Side-chain swaps in a nanobody against a GIY-YIG domain protein

The nanobody covers a largely hydrophobic strand, with nearby loops and charged helix residues, on a GIY-YIG domain-containing protein from Eubacteriales. All structures and outcomes here are a model's predictions, plausible but untested by experiment.

Target, possibly one domain of the protein: MFNKIIDKIKGAGVLSLSLEEASKKASTSMGCYKLYLDGVKYVGRAENGLRKEFDRLYNLKGRTLAEKEIKANRDKISVSFVILPTKEKCREIEMKWINQLKPEWNKLKM

Starting nanobody and first baseline: QVQLVESGGGLVQAGGSLRLSCAASGSIFRIQLMGWYRQAPGKERELVAAINKKIDDTYYADSVKGRFTISRDNAKNTVYLQMNSLKPEDTAVYYCAAVSQFSPYAYWGQGTQVTVSS

Folding the sequences together gives this model.
Amino acid sequence: MFNKIIDKIKGAGVLSLSLEEASKKASTSMGCYKLYLDGVKYVGRAENGLRKEFDRLYNLKGRTLAEKEIKANRDKISVSFVILPTKEKCREIEMKWINQLKPEWNKLKM
Amino acid sequence: QVQLVESGGGLVQAGGSLRLSCAASGSIFRIQLMGWYRQAPGKERELVAAINKKIDDTYYADSVKGRFTISRDNAKNTVYLQMNSLKPEDTAVYYCAAVSQFSPYAYWGQGTQVTVSS
Repeated sequence: MFNKIIDKIKGAGVLSLSLEEASKKASTSMGCYKLYLDGVKYVGRAENGLRKEFDRLYNLKGRTLAEKEIKANRDKISVSFVILPTKEKCREIEMKWINQLKPEWNKLKM
Repeated sequence: QVQLVESGGGLVQAGGSLRLSCAASGSIFRIQLMGWYRQAPGKERELVAAINKKIDDTYYADSVKGRFTISRDNAKNTVYLQMNSLKPEDTAVYYCAAVSQFSPYAYWGQGTQVTVSS
């Protein structure tokens, strides 16, 4: 019973990927992304490719306050992303989402 | 796999209009971004316009802003490029492209010729 429900959720494309899954399976195109941990905690852009960015995020050393949060929670974070055609669009959409969502981890200084 | 078929190209006088269509078929449910590239003789292929269907966001190259409009018909799985105020510099083969969330990531059409005479 539970396995069928879980499989439907995973197979339907409704669920966001885990950060680990995204580091392996996400598009290699550029775009923007959201990190979820009980809501949207972080918004970023992947000008050099979404999969590469998720791999970087999964393996952070944790130098900044935001990175420490991502590192500490890397196995609990899920992601969603959009594919964008230019770096300029990535910057534009990232700014729009940060202004709209005001994600907690984007506010962390350094 | 995804197939993209362009139509609507042709010969038009400067100042005229054309509407390009790109019909997508196959495993299209993972396609997030669709758009148009063009390639003129002796030039590199350039991005003209794109639409992300997940967020309904559009992009236009500076050279076509205000003259070209990208739109989509979700029921027909078709993307359109309305090209107004055409200039000889718009002469090129126009290619439809689609980008998937997952592998395979990119698909291309065969192209449609647009020729703008002065």

Numbering is sequential along each chain, with no antibody scheme. Swaps are always in the binder, and each mutant is built on and compared with the baseline, the best design so far.

1. What does D57F + Y105E, in CDR2 and CDR3, do? Prediction: it is strongly deleterious, and the baseline stands. Binder Asp57 forms a salt bridge with target Lys89, while binder Tyr105 lies against target Ser27 and Thr28 and hydrogen-bonds to Arg51. The mutant gives up both side chains and has no reliable docking; either swap could be responsible.

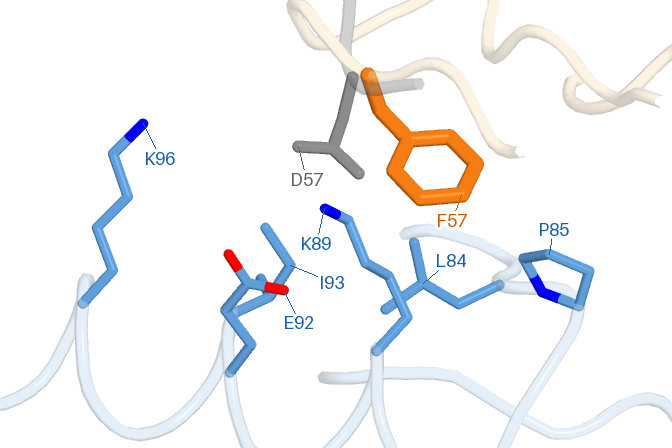
D57F near target Lys89 and Glu92, with the old side chain gray, the new one orange and target residues blue. Here and below, any dashes link polar atoms that lie close in one sampled model; the description keeps to bonds found in a majority of the models.

2. How does A50P + I55R, both in CDR2, fare? Prediction: it binds far more weakly and is dropped. Binder Ala50 and Ile55 make nonpolar contacts with target Pro85 and Val82, respectively. Proline may distort the backbone, and arginine brings charge to a hydrophobic spot, but the model settles on no complex that could distinguish these causes.

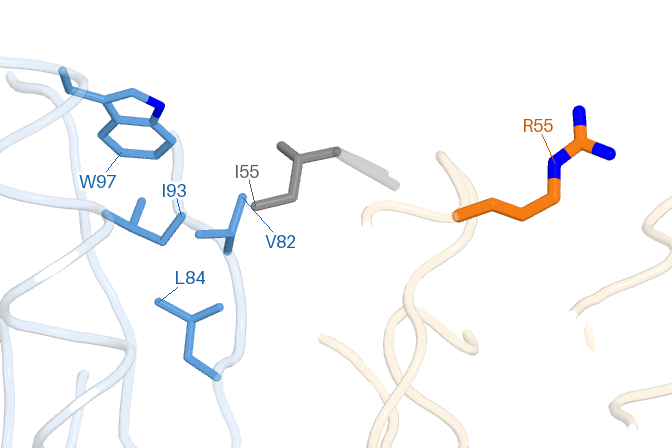
I55R, overlaid on the baseline pose, with target Val82, Leu84, Ile93 and Trp97.

3. What follows from D57T alone? Prediction: affinity falls sharply, so Asp57 stays. Threonine cannot form the salt bridge to target Lys89, and the binding mode becomes uncertain. That attraction apparently outweighs any repulsion between the aspartate and nearby target Glu92.

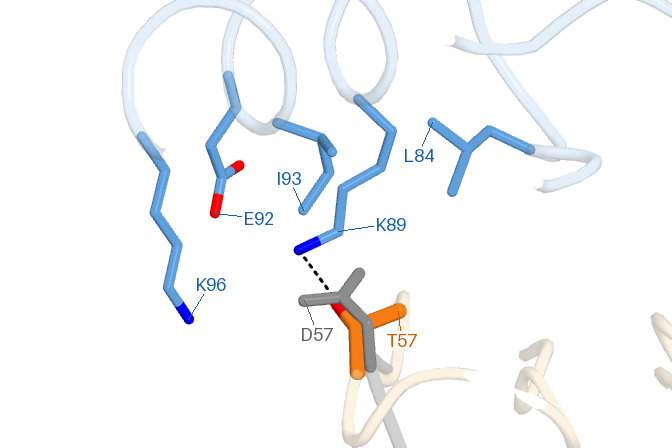
D57T with target Lys89 and Glu92.

4. Does Y59F, in CDR2, change anything? Prediction: it is neutral, and tyrosine is retained. Both rings rest on target Pro85, Thr86 and Lys89, suggesting that the hydroxyl adds little.

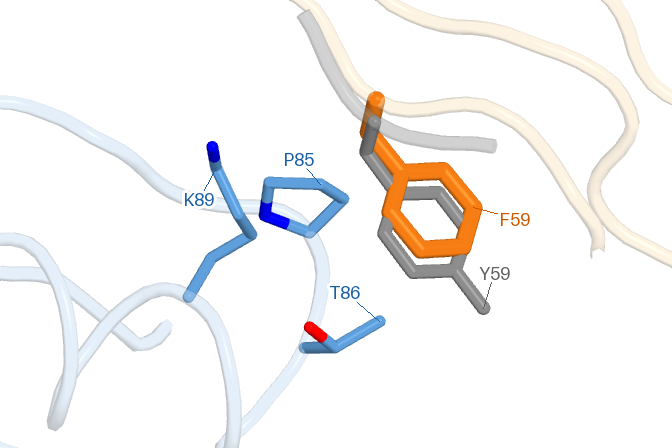
Y59F with target Pro85, Thr86 and Lys89.

5. What is the effect of Q101S in CDR3? Prediction: the mutant binds more tightly and becomes the baseline. Like glutamine, serine touches target Phe81 and makes a backbone-to-backbone hydrogen bond with target Ser27. These unchanged contacts do not explain the gain, though a shorter side chain may fit more easily.

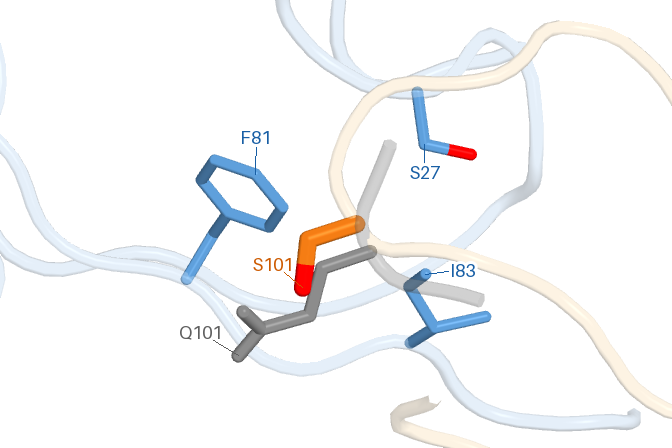
Q101S with target Ser27, Phe81 and Ile83.

6. How does S27R + F29L, in CDR1, compare? Prediction: it is neutral and is not adopted. Neither binder position holds a lasting contact with the target before or after, which probably explains the tolerance.

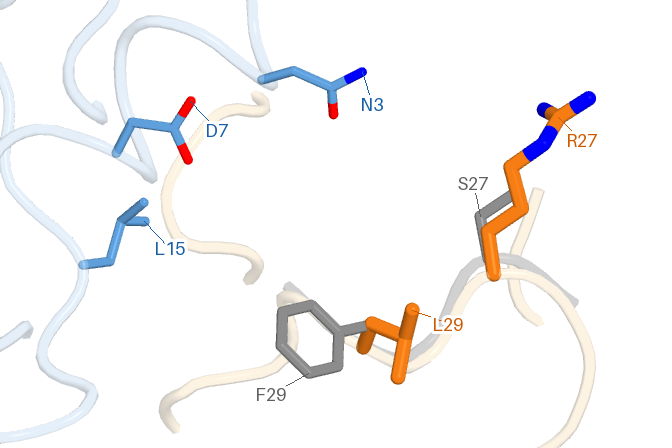
S27R + F29L with target Asn3, Asp7 and Leu15.

7. What about F29L + S103R, in CDR1 and CDR3? Prediction: affinity is about the same, as the baseline remains in place. Binder position 29 still has no persistent contact, and arginine at 103, like serine, only grazes target Ser27 and Thr28. The added charge finds no evident partner.

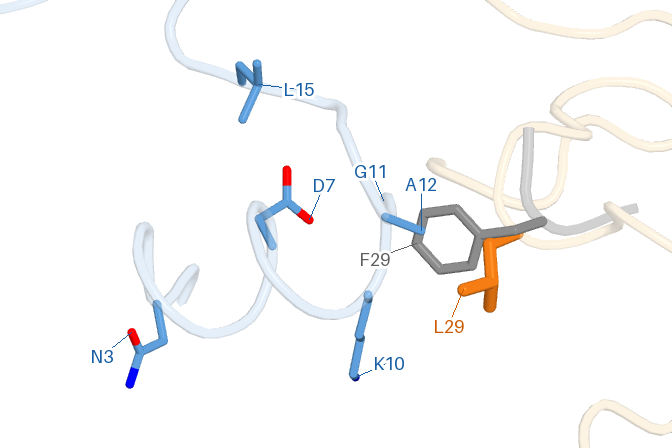
F29L with target Asp7, Lys10 and Leu15.

8. What does L33S do in CDR1? Prediction: it is strongly deleterious, so leucine stays. Binder Leu33 nestles against target Ile83 and Pro85. Small, polar serine probably leaves this hydrophobic patch poorly covered, and no convincing complex emerges.

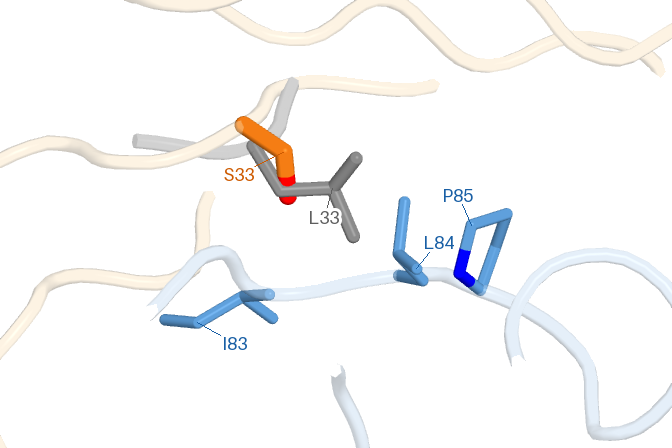
L33S, overlaid on the baseline pose, with target Ile83, Leu84 and Pro85.

9. How does I55L + S101M, in CDR2 and CDR3, perform? Prediction: it badly underperforms in silico and is set aside. Binder Ile55 meets target Val82, and binder Ser101 sits by target Ser27 and Phe81. Altered branching at 55 or a long hydrophobic chain at 101 could spoil the fit; with the mutant's placement uncertain, neither can be singled out.

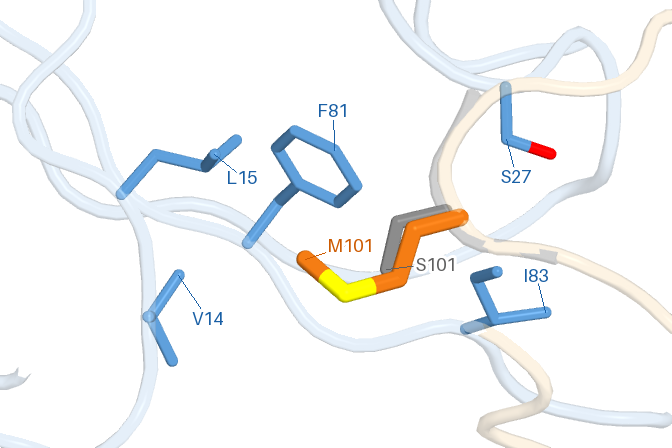
S101M with target Leu15, Ser27 and Phe81.

10. What happens with F102I in CDR3? Prediction: binding is weaker, and phenylalanine is kept. The ring leans on target Leu17 and Phe81, whereas isoleucine merely brushes target Lys25 and Ser27. Hydrophobicity alone seems insufficient without the ring's reach and flat face.

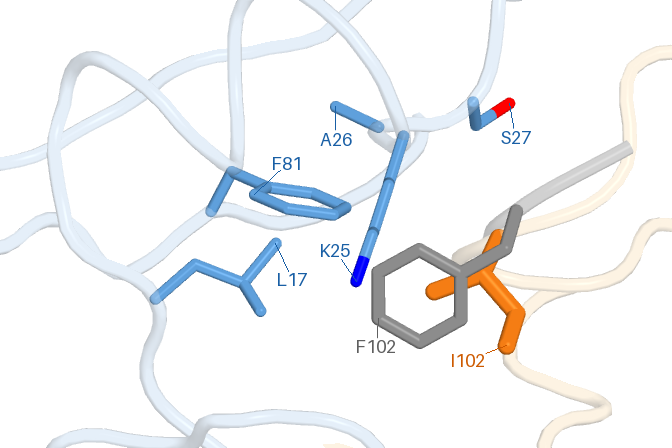
F102I with target Leu17, Lys25, Ser27 and Phe81.

11. How does D57L fare in CDR2? Prediction: it greatly reduces affinity, leaving the baseline unchanged. Leucine resembles aspartate in shape but cannot pair with target Lys89, and the docking is again unreliable. Together with the threonine result, this points to a need for negative charge.

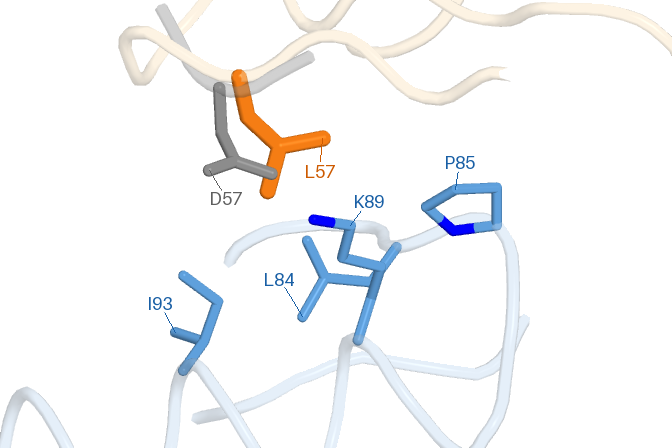
D57L with target Leu84, Lys89 and Ile93.

12. What is the effect of N52D in CDR2? Prediction: the mutant binds much more weakly and is discarded. Binder Asn52 hydrogen-bonds to the backbone of target Ile83. Aspartate lacks the amide's hydrogen donor and may place a charge against a backbone carbonyl, which could explain why no dependable complex is found.

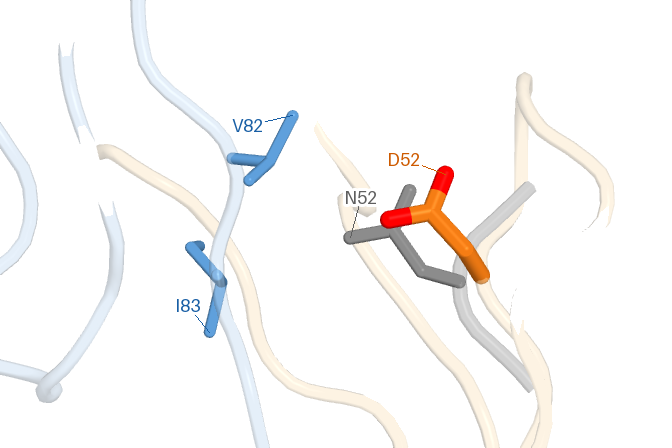
N52D, overlaid on the baseline pose, with target Val82 and Ile83.

13. What does N52Q + V99K, in CDR2 and CDR3, do? Prediction: it is beneficial and becomes the baseline. Binder Gln52 keeps an amide and the bond to the target's Ile83 backbone, and also reaches target Val82. Binder Lys99 lies against target Ile83 as valine does, while adding a hydrogen bond to target Ser29. Binder Ile55 also gains contact with target Ile93. Both longer side chains plausibly help, but neither is tested alone.

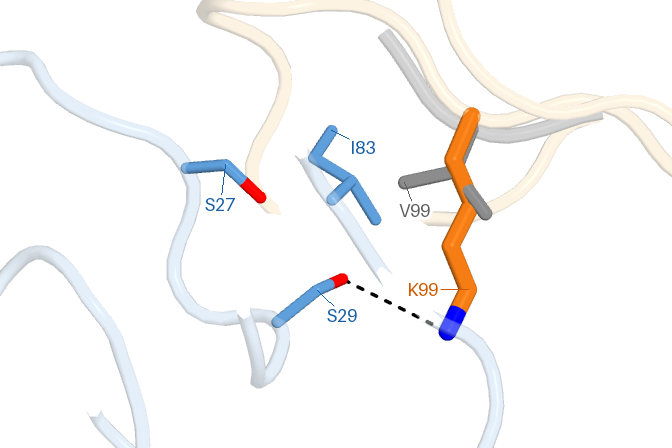
V99K with target Ser27, Ser29 and Ile83.

14. How does F102I + S103K, both in CDR3, compare? Prediction: it underperforms in silico and is not kept. The ring's contacts with target Leu17 and Phe81 vanish, as does the light touch of binder Ser103 on target Ser27. Binder Gln32 also loses its packing on target Val82, and binder Pro104 its backbone bond to target Thr28. Since F102I is deleterious alone, it is the likelier cause.

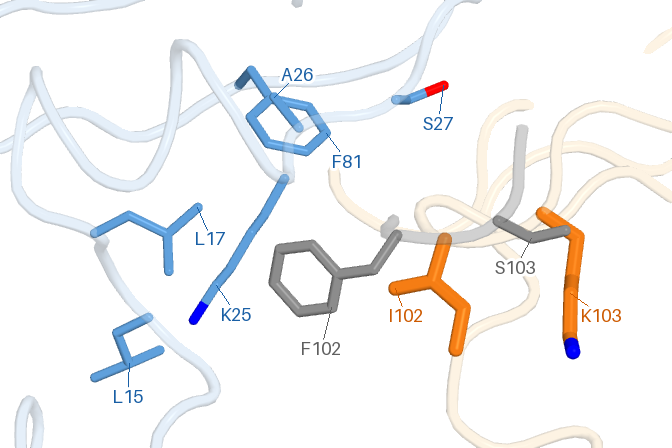
F102I + S103K with target Leu17, Lys25, Ser27 and Phe81.

15. What follows from Y59D + K99Y, in CDR2 and CDR3? Prediction: affinity drops steeply, and the baseline holds. Aspartate removes the ring covering target Pro85 and Thr86, while tyrosine replaces the flexible lysine that reaches target Ser29 and Ile83. The mutant has no well-defined binding mode, and either swap might account for that.

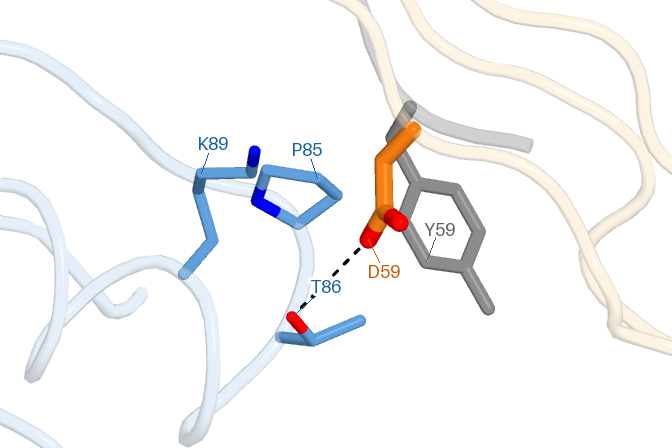
Y59D with target Pro85, Thr86 and Lys89.

16. How does Y59R + S103D, in CDR2 and CDR3, perform? Prediction: it is strongly deleterious and is dropped. Arginine removes the same ring and brings positive charge near target Lys89; aspartate replaces a serine that only skims target Ser27. The model cannot place this mutant with confidence. Losing the ring fits all the results at 59, though Asp103 may contribute.

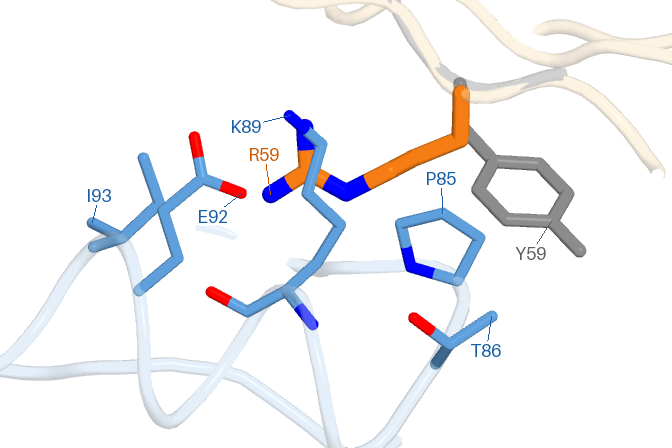
Y59R, overlaid on the baseline pose, with target Pro85, Thr86 and Lys89.

17. What does P104S do in CDR3? Prediction: it enhances affinity and becomes the baseline. Serine preserves the backbone hydrogen bond to target Thr28 and adds a bond to target Arg51. Binder Ser103 gains a backbone bond to target Ser27, and framework Leu47 gains contact with target Pro85. Removing proline's constraint may let the loop settle closer.

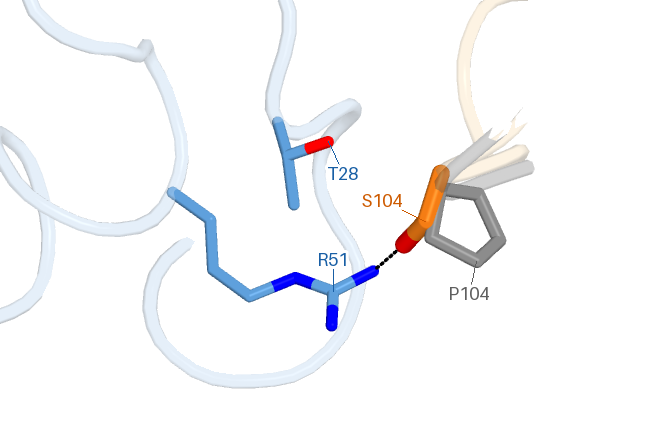
P104S with target Thr28 and Arg51.

The best design carries N52Q + V99K + Q101S + P104S. It has a confidently modelled interface and is predicted to bind far more tightly than the starting nanobody.

Final sequence: QVQLVESGGGLVQAGGSLRLSCAASGSIFRIQLMGWYRQAPGKERELVAAIQKKIDDTYYADSVKGRFTISRDNAKNTVYLQMNSLKPEDTAVYYCAAKSSFSSYAYWGQGTQVTVSS

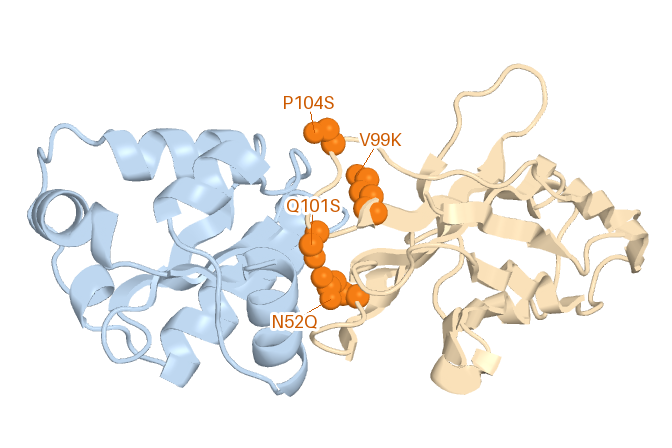
The final complex, with the target pale blue, the binder pale orange and side chains that differ from the start as orange spheres.

The predictions favor a binder that covers the target's Phe81 to Pro85 stretch with hydrophobic side chains, notably binder Leu33 and Ile55, while bonding to its backbone through binder Gln32, Lys54 and an uncharged amide at 52. They favor aspartate at 57 facing target Lys89, an aromatic ring at 59 over target Pro85, and phenylalanine at 102 against target Leu17 and Phe81. Along the target's Ser27 to Ser29 loop and Arg51, they prefer serine at binder positions 101 and 104, with lysine at 99 supported only alongside Gln52. Binder positions 27 and 29 appear tolerant. The swaps to avoid are those that remove the charge at 57, put an acid at 52, make 33 small and polar, or take away the ring at 102 or, less certainly, at 59.